# Designing a minibinder for a Streptomyces SseB domain protein

The target is an SseB protein N-terminal domain-containing protein from Streptomyces, possibly a single domain of it.

Target sequence: MRREFTALLGEFRRTAVLLPLSDDGLPLAGDFGGVRWLYTFSDEAALARFAAARGAADQEWAYERVLGARLLDAVAPALRVPCGMAVDVASPGDELLLPPISGVVPDAVAVDAGAYGEGNEQ

Starting binder sequence: RIYETIYGEYMTKEEAEKIYQEALEILRYILTDPDATDEDFDEWMRKAHKLAGFLIYIEGEEEQ

A model of the two together, with the target as the first chain:
């Protein structure tokens, strides 16, 4: 089963997903569990389902198309907070959560690998 | 405060945080332990699925 998760992660990393932007031009995010969750979507239909679930189906969404690997390896580290990906939320059966832990994000920004001051016991 | 998931379930923020910590432990196990099984992956998926529904309604840190 670790191969199935790793396969999903690998597929995400090779996929250019939609990253909606908030009014300030930063990635649309939700803060939960000490983590900033970036909302990302496989296609415009998935983004539209999310917008509808929030009661915002008629809104125009500014978004960028970004490679999943870039999100995990570059964008998330640049935010300087623990950052995870919430992929295709509001699309039942297609949801994927990528929390900021070792094996998912680079160790330098993983919450369990010493990023953010949790580096070691001493 | 109580949040409804897309599956019609209700949970408090505290319940969601507990589910998240449990899901993290399972996922770390899946990623690091060769003994992890299909049941561990299925449990992670179920918890992640609930959390995904909760996250739909979590707004960003900033308001206008």
């Amino acid at each position: 089963m670790r191969r199935e998760f790793t396969a999903l992660l690998g597929e995400f990393r090779r996929t250019a997903v939609l990253l909606p932007l908030s009014d300030d031009g930063l990635p649309l995010a939700g803060d939960f569990g000490g983590v900033r969750w970036l909302y990302t979507f496989s296609d415009e239909a998935a983004l539209a389902r999310f917008a509808a679930a929030r009661g915002a189906a008629d809104q125009e969404w500014a978004y960028e198309r970004v490679l999943g690997a870039r999100l995990l390896d570059a964008v998330a580290p640049a935010l300087r907070v623990p950052c995870g990906m919430a992929v295709d939320v509001a699309s039942p059966g297609d949801e994927l959560l990528l929390p900021p832990i070792s094996g998912v994000v680079p160790d330098a920004v993983a919450v369990d690998a010493g990023a953010y001051g949790e580096g070691n016991e001493q | 405060r109580i949040y409804e998931t897309i599956y019609g379930e209700y949970m408090t923020k505290e319940e969601a945080e507990k589910i998240y910590q449990e899901a993290l432990e399972i996922l770390r196990y899946i990623l690091t332990d060769p003994d992890a099984t299909d049941e561990d992956f299925d449990e992670w998926m179920r918890k992640a699925h609930k959390l995904a529904g909760f996250l739909i309604y979590i707004e960003g840190e900033e308001e206008q």

Every structure and effect described here is a computed prediction, not a measurement.

## Step 1. A16F, P34Y and M45I

Computed for A16F, P34Y and M45I: far weaker binding than the starting design, which remains the incumbent. Before the edits, binder A16 rests against target F32, while binder P34 and M45 only graze target R2 and E95, respectively. The variant cannot be placed reliably on the target. A phenyl ring may be too large for the space beside F32, but any of the three edits could be responsible.

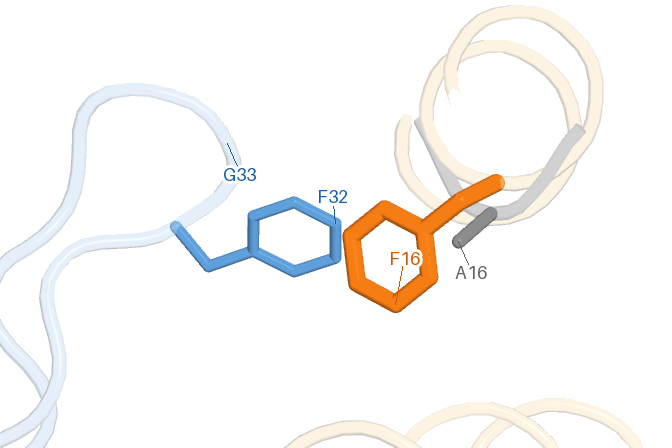
A16F beside target F32 and G33, with the old side chain in gray, the new one in orange and target residues in blue. Only one of the repeated predictions is pictured each time, with dashes for its possible hydrogen bonds; the text counts only contacts that most of the models share.

## Step 2. E59T

E59T in the binder leaves predicted binding about as it is. The glutamate, in the loop after helix 2, only brushes the target. Threonine settles against target L28, Y39 and R54, with a hydrogen bond to Y39 and a backbone hydrogen bond to R54. Neighbouring binder I58, however, loses its backbone bonds to those same partners, so gain and loss plausibly cancel. The incumbent stays.

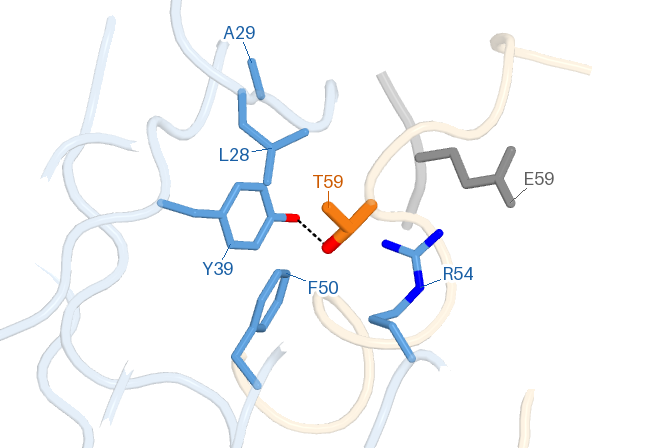
E59T with target L28, A29, Y39, F50 and R54.

## Step 3. Y20L

For Y20L, the predicted call is no real difference. Binder Y20 in helix 1 lies against target F32, G33, V35 and W37, and leucine keeps all but V35. Elsewhere, binder A52 reaches target V89 while binder L55 parts from target L97. This patch appears to accept an aliphatic side chain in place of the phenol. The edit is not kept.

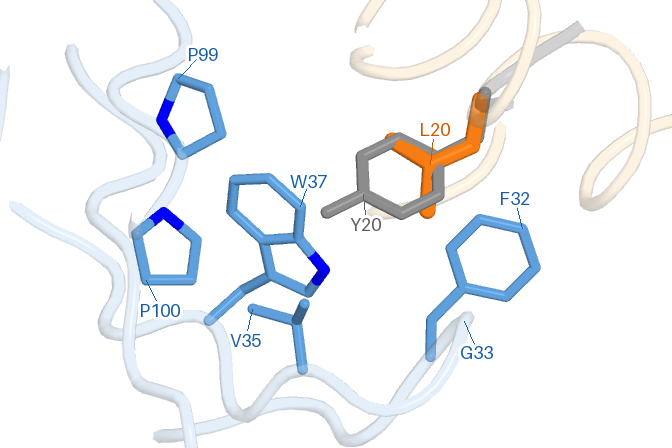
Y20L with target F32, G33, V35 and W37.

## Step 4. E59H

Computed for E59H: essentially unaltered binding to the target. Where glutamate makes only glancing contact, histidine leans on target R54 and hydrogen-bonds to it, and binder I58 gains contact with target F32. Binder I56 and I58 both give up backbone bonds to R54. As in step 2, the loop seems to trade one interaction for another, and the incumbent stands.

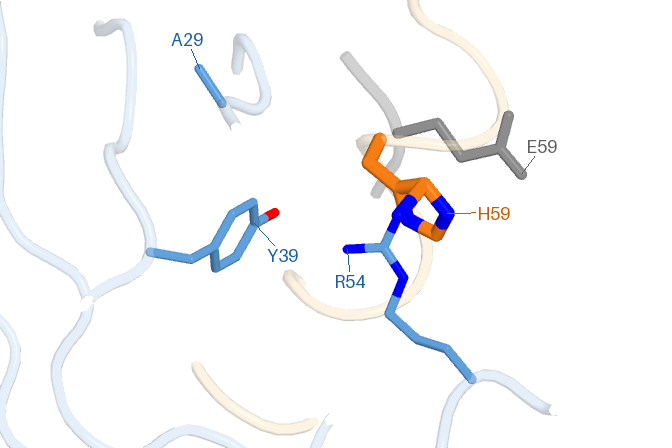
E59H with target A29, Y39 and R54.

## Step 5. R28I, F54I and I56N

R28I, F54I and I56N in the binder greatly weaken predicted binding and are discarded. In the incumbent, binder R28 forms a salt bridge with target D112, binder F54 touches target F32, and binder I56 sits among target F50, V89 and A90. No dependable complex emerges for the variant. Removing the charge and putting an amide into a nonpolar patch are both plausible costs, but this step cannot separate the edits.

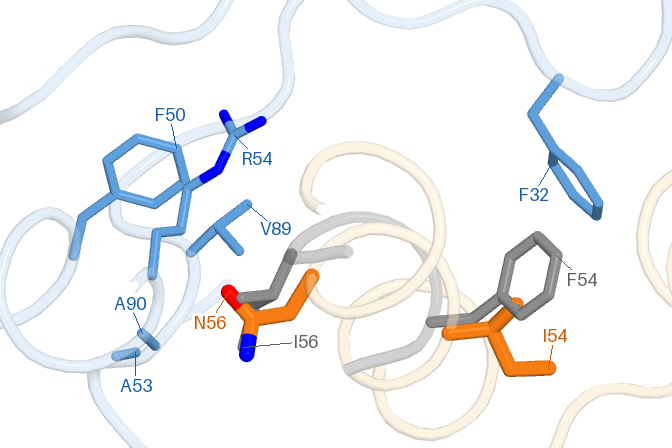
I56N and F54I with target F32, F50, R54, V89 and A90.

## Step 6. A16V

For A16V, the predicted call is worse, so alanine stays. Valine at this helix 1 position still meets target F32, but the salt bridge from binder R28 to target D112 disappears, as does the backbone bond from binder I58 to target R54. Such distant losses suggest that the bulkier, branched side chain shifts how the whole binder sits.

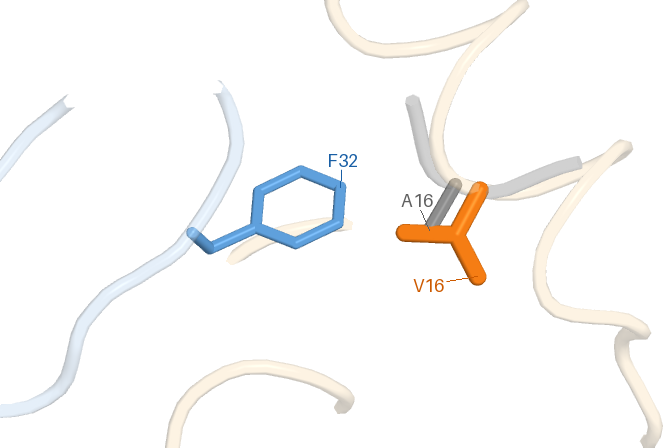
A16V beside target F32.

## Step 7. T12S, I58V and E59T

Computed for T12S, I58V and E59T: much the same binding as the incumbent, which is retained. Binder position 12 has no stable target contact in either form. T59 repeats its interactions from step 2, while V58 keeps target G30 but lacks isoleucine's contact with target D31 and its backbone bonds. Binder I56 also loses target V89 and its bond to target R54. The new contacts may again offset the lost ones.

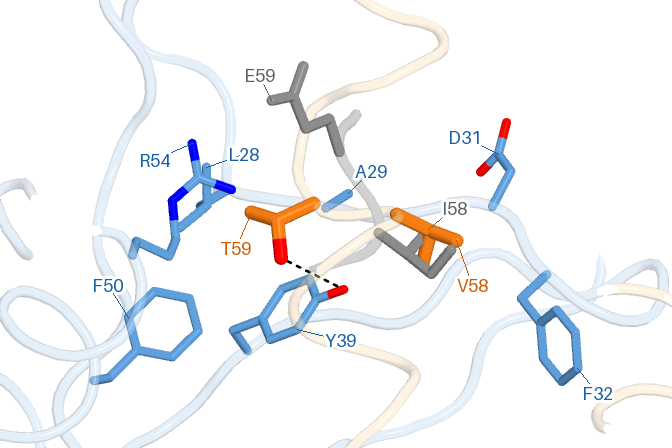
E59T and I58V with target L28, D31, Y39 and R54.

## Step 8. L31A, A48L and F54Q

L31A, A48L and F54Q in the binder sharply weaken modelled binding, and none is kept. The original residues touch target F5, L97 and F32, respectively, all hydrophobic partners. The edits shrink the first side chain, enlarge the second and make the third polar. Each could disturb the fit, but the variant's position is too uncertain to show which does.

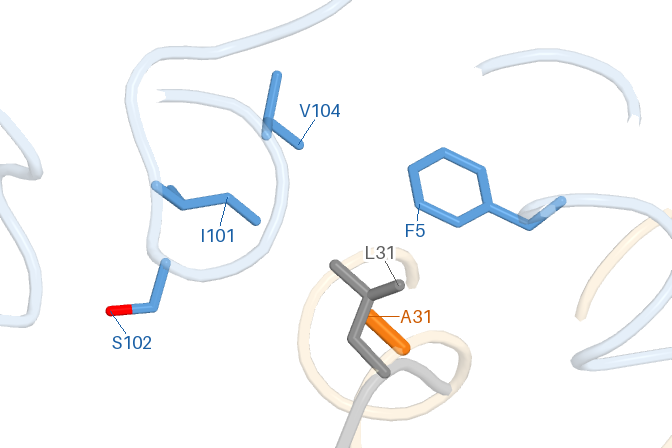
L31A with target F5, I101, S102 and V104.

## Step 9. L31S, F41P and F54M

For L31S, F41P and F54M, the predicted call is far worse, and the incumbent holds. Binder F41 in helix 2 covers target M1, E4, F5 and L8. Binder L31 also meets target F5, and binder F54 meets target F32. The variant has no trustworthy bound arrangement. Serine and proline would strip much of the nonpolar cover from F5, and proline may distort the helix, though no edit is tested alone here.

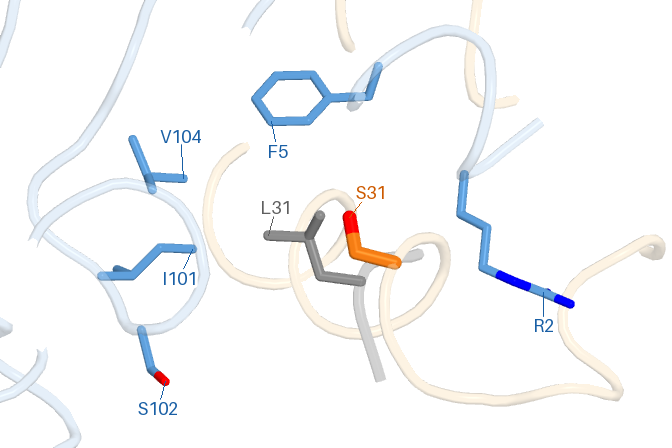
L31S, laid onto the incumbent's pose, with target R2, F5, I101, S102 and V104.

## Step 10. F54V

Computed for F54V: little change in binding to the target. Valine at this helix 2 position no longer holds phenylalanine's contact with target F32. Binder I58 gains contact with F32, and binder A52 with target V89. The binder's ring thus seems dispensable, which hints that other edits drive the losses in steps 5, 8 and 9, although those use different replacements here. The incumbent keeps F54.

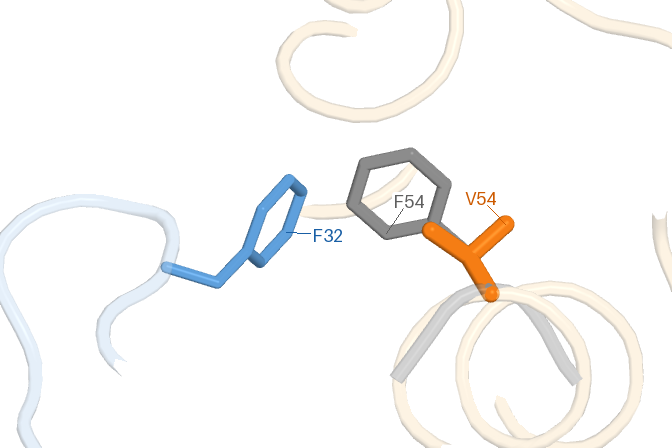
F54V beside target F32.

## Step 11. T37S, I56F and E61I

T37S, I56F and E61I in the binder leave expected binding roughly as it is and are not adopted. Loop positions 37 and 61 lose only faint contacts. Binder F56 retains target F50 and V89 and lies against target A53 and R54, but lacks isoleucine's contact with target A90 and its backbone bond to R54. Binder E59 and E62 gain target contacts, while binder L51 leaves target F32 and binder I58 loses its bond to R54. In this combination, a large nonpolar residue seems tolerable at position 56.

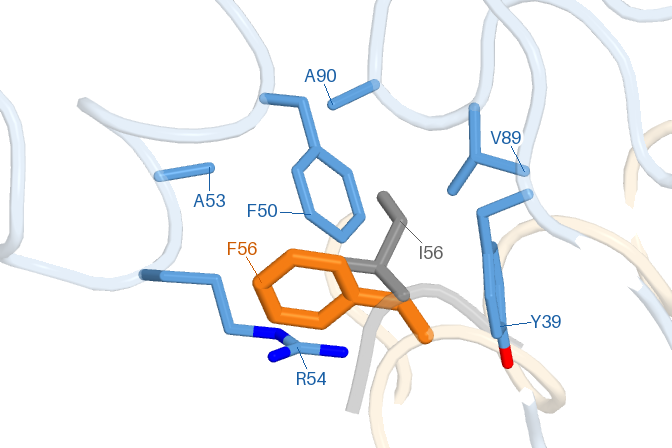
I56F with target F50, A53, R54, V89 and A90.

## Step 12. I30G

For I30G, the predicted call is worse, and isoleucine stays. Binder I30 in helix 1 rests on target R2, whereas glycine scarcely reaches target M1 or R2. New contacts from binder I26 and W44 to target M1 do not make up the difference. The cost probably reflects lost side-chain packing, glycine's poor helix propensity, or both.

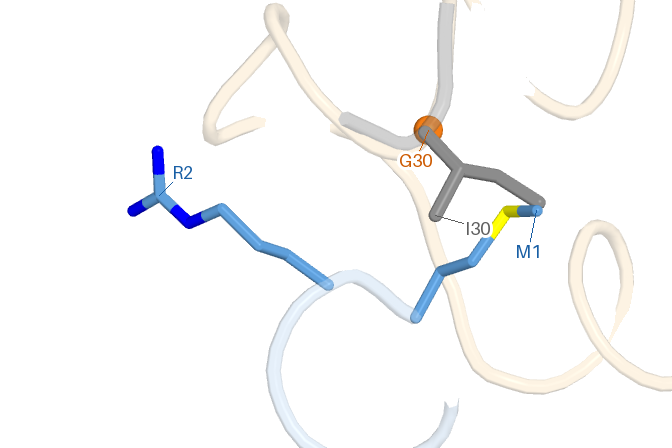
I30G with target M1 and R2.

## Step 13. M45I, L51A and F54M

Computed for M45I, L51A and F54M: much weaker binding, so the incumbent is unchanged. All three lie in helix 2, where M45 skims target E95, L51 spans target F32 and L97, and F54 adjoins F32. The variant cannot be positioned with any certainty. Truncating the bridging leucine is a plausible cause, but M45I and F54M each appear in an earlier large loss and cannot be excluded.

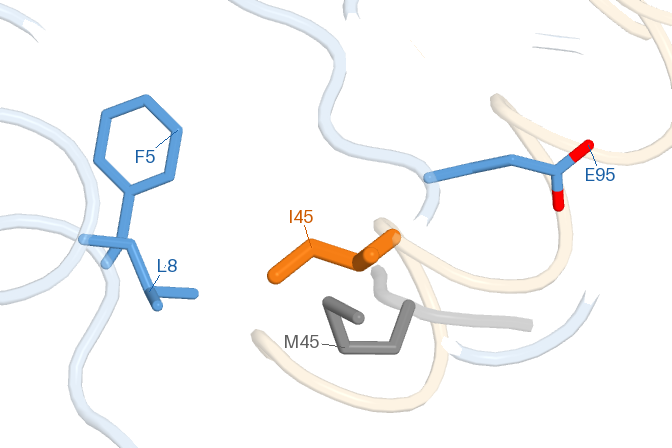
M45I with target F5, L8 and E95.

## Step 14. I56V

I56V in the binder strengthens predicted binding, and the variant becomes the incumbent. Valine, near the end of helix 2, preserves the contacts with target F50, V89 and A90 and the backbone bond to target R54. The visible gain lies farther along the chain, where binder E59 forms a backbone-to-backbone hydrogen bond with target D31. Valine may let the following loop settle against the target's strand while keeping the nonpolar patch covered. Size alone is an unlikely explanation, since phenylalanine brings no net penalty in step 11.

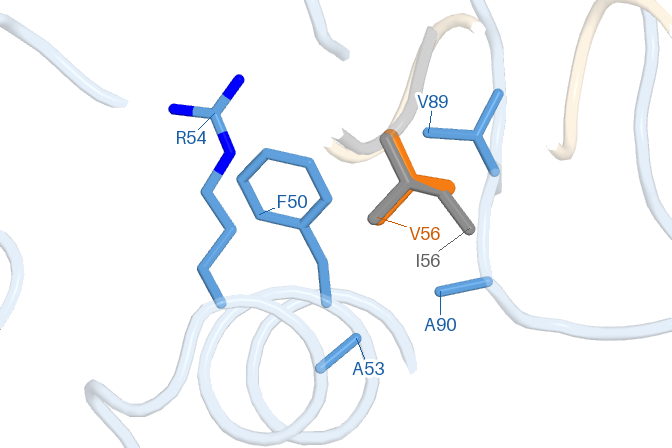
I56V with target F50, A53, R54, V89 and A90.

## Step 15. I6F, H49K and I58V

For I6F, H49K and I58V, the predicted call is better, and all three join I56V in the new incumbent. In the binder's N-terminal loop, F6 keeps target A53 and A90 and adds target P92, whose ring is a natural partner for an aromatic face. In helix 2, K49 replaces histidine's hydrogen bond to target E95 with a salt bridge. Binder V58 touches target D31 as well as G30 and keeps the backbone bonds to target Y39 and R54. Each change could help, but the credit belongs to the set.

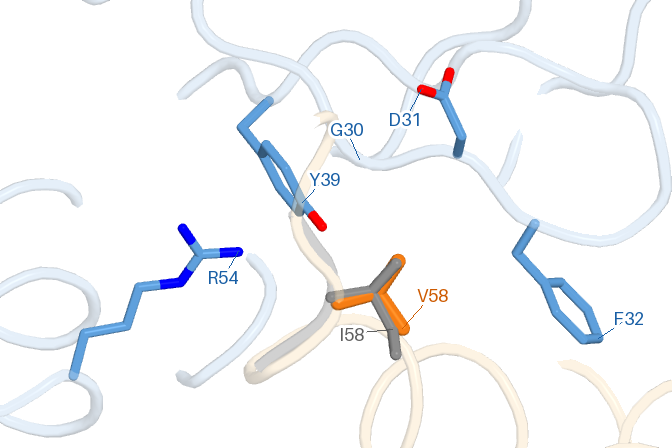
I58V with target G30, D31, F32, Y39 and R54.

## Step 16. A48L

Computed for A48L: weaker binding to the target, so the edit is dropped. Alanine in helix 2 touches target L97, and leucine extends this to target E95 and L96, while binder L51 gains target F32. However, binder K49 loses its salt bridge to E95, binder W44 leaves L97, and binder L31 leaves target G103. The larger side chain seems to act as a wedge, making its own contacts at the expense of others.

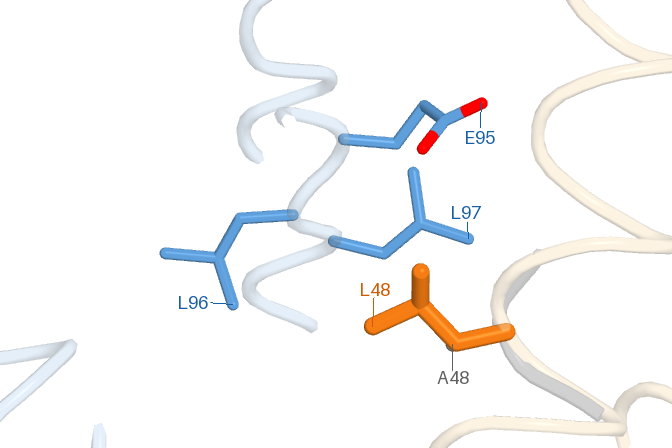
A48L with target E95, L96 and L97.

## Step 17. R28T, L55Y and E63H

R28T, L55Y and E63H in the binder severely weaken predicted binding and are rejected. In the incumbent, R28 only brushes target I101 and D112, and E63 has no lasting contact. Binder L55, by contrast, nestles among target F32, W37 and L97, with a backbone bond to target Y39. The variant yields no reliable complex. A larger, hydroxyl-bearing ring in that nonpolar site is the likeliest cause, though the edit is not isolated.

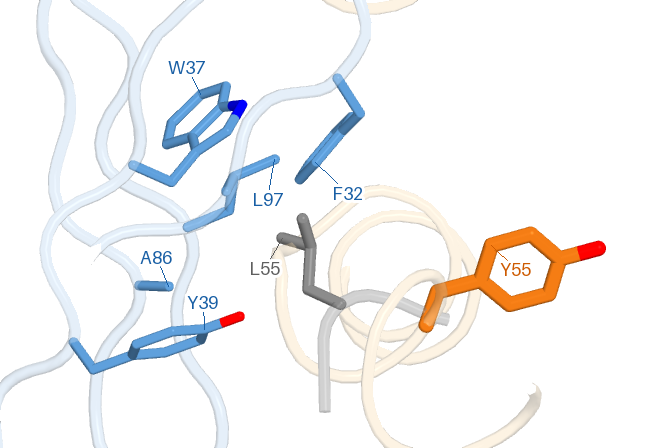
L55Y with target F32, W37, Y39, A86 and L97.

## The resulting design

The best design carries I6F, H49K, I56V and I58V, and is predicted to bind far better than the start, with a confidently modelled interface.

Final binder sequence: RIYETFYGEYMTKEEAEKIYQEALEILRYILTDPDATDEDFDEWMRKAKKLAGFLVYVEGEEEQ

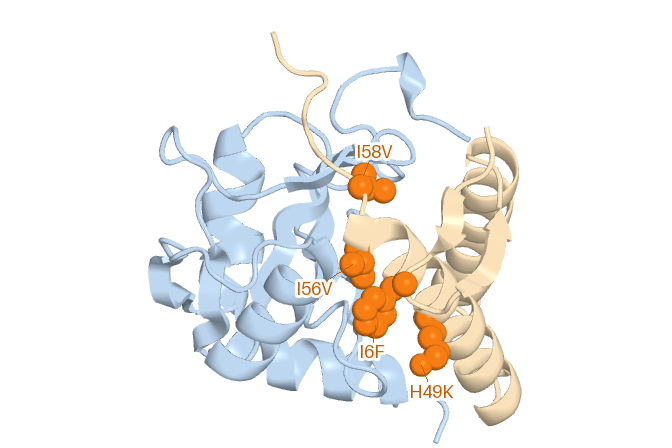
The whole final complex, with the target in pale blue, the binder in pale orange and side chains that differ from the start as orange spheres.

## What this target wants from a binder

The predictions favor a broad hydrophobic face on two helices. Binder L27, L31, F41 and W44 gather around target F5. Binder A16, Y20 and L55 meet target F32, and binder W44, A48, L51 and L55 meet target L97. Alanine is preferred over the larger residues tried at 16 and 48, and isoleucine over glycine at 30. Position 20 tolerates leucine, and position 54 valine.

Around this face, they favor valine at binder position 56, followed by a loop whose backbone bonds to target A29, D31, Y39 and R54. An aromatic residue at 6 beside target P92, lysine at 49 opposite target E95 and valine at 58 are favored as a group.

The predictions argue against adding bulk at the close-fitting alanines. Less certainly, because those edits come in combinations, they also disfavor small or polar replacements at binder positions 31, 51 and 56, proline at 41 and tyrosine at 55. New side-chain contacts at 59 bring no predicted benefit when they displace the backbone hydrogen bonds of neighbouring residues.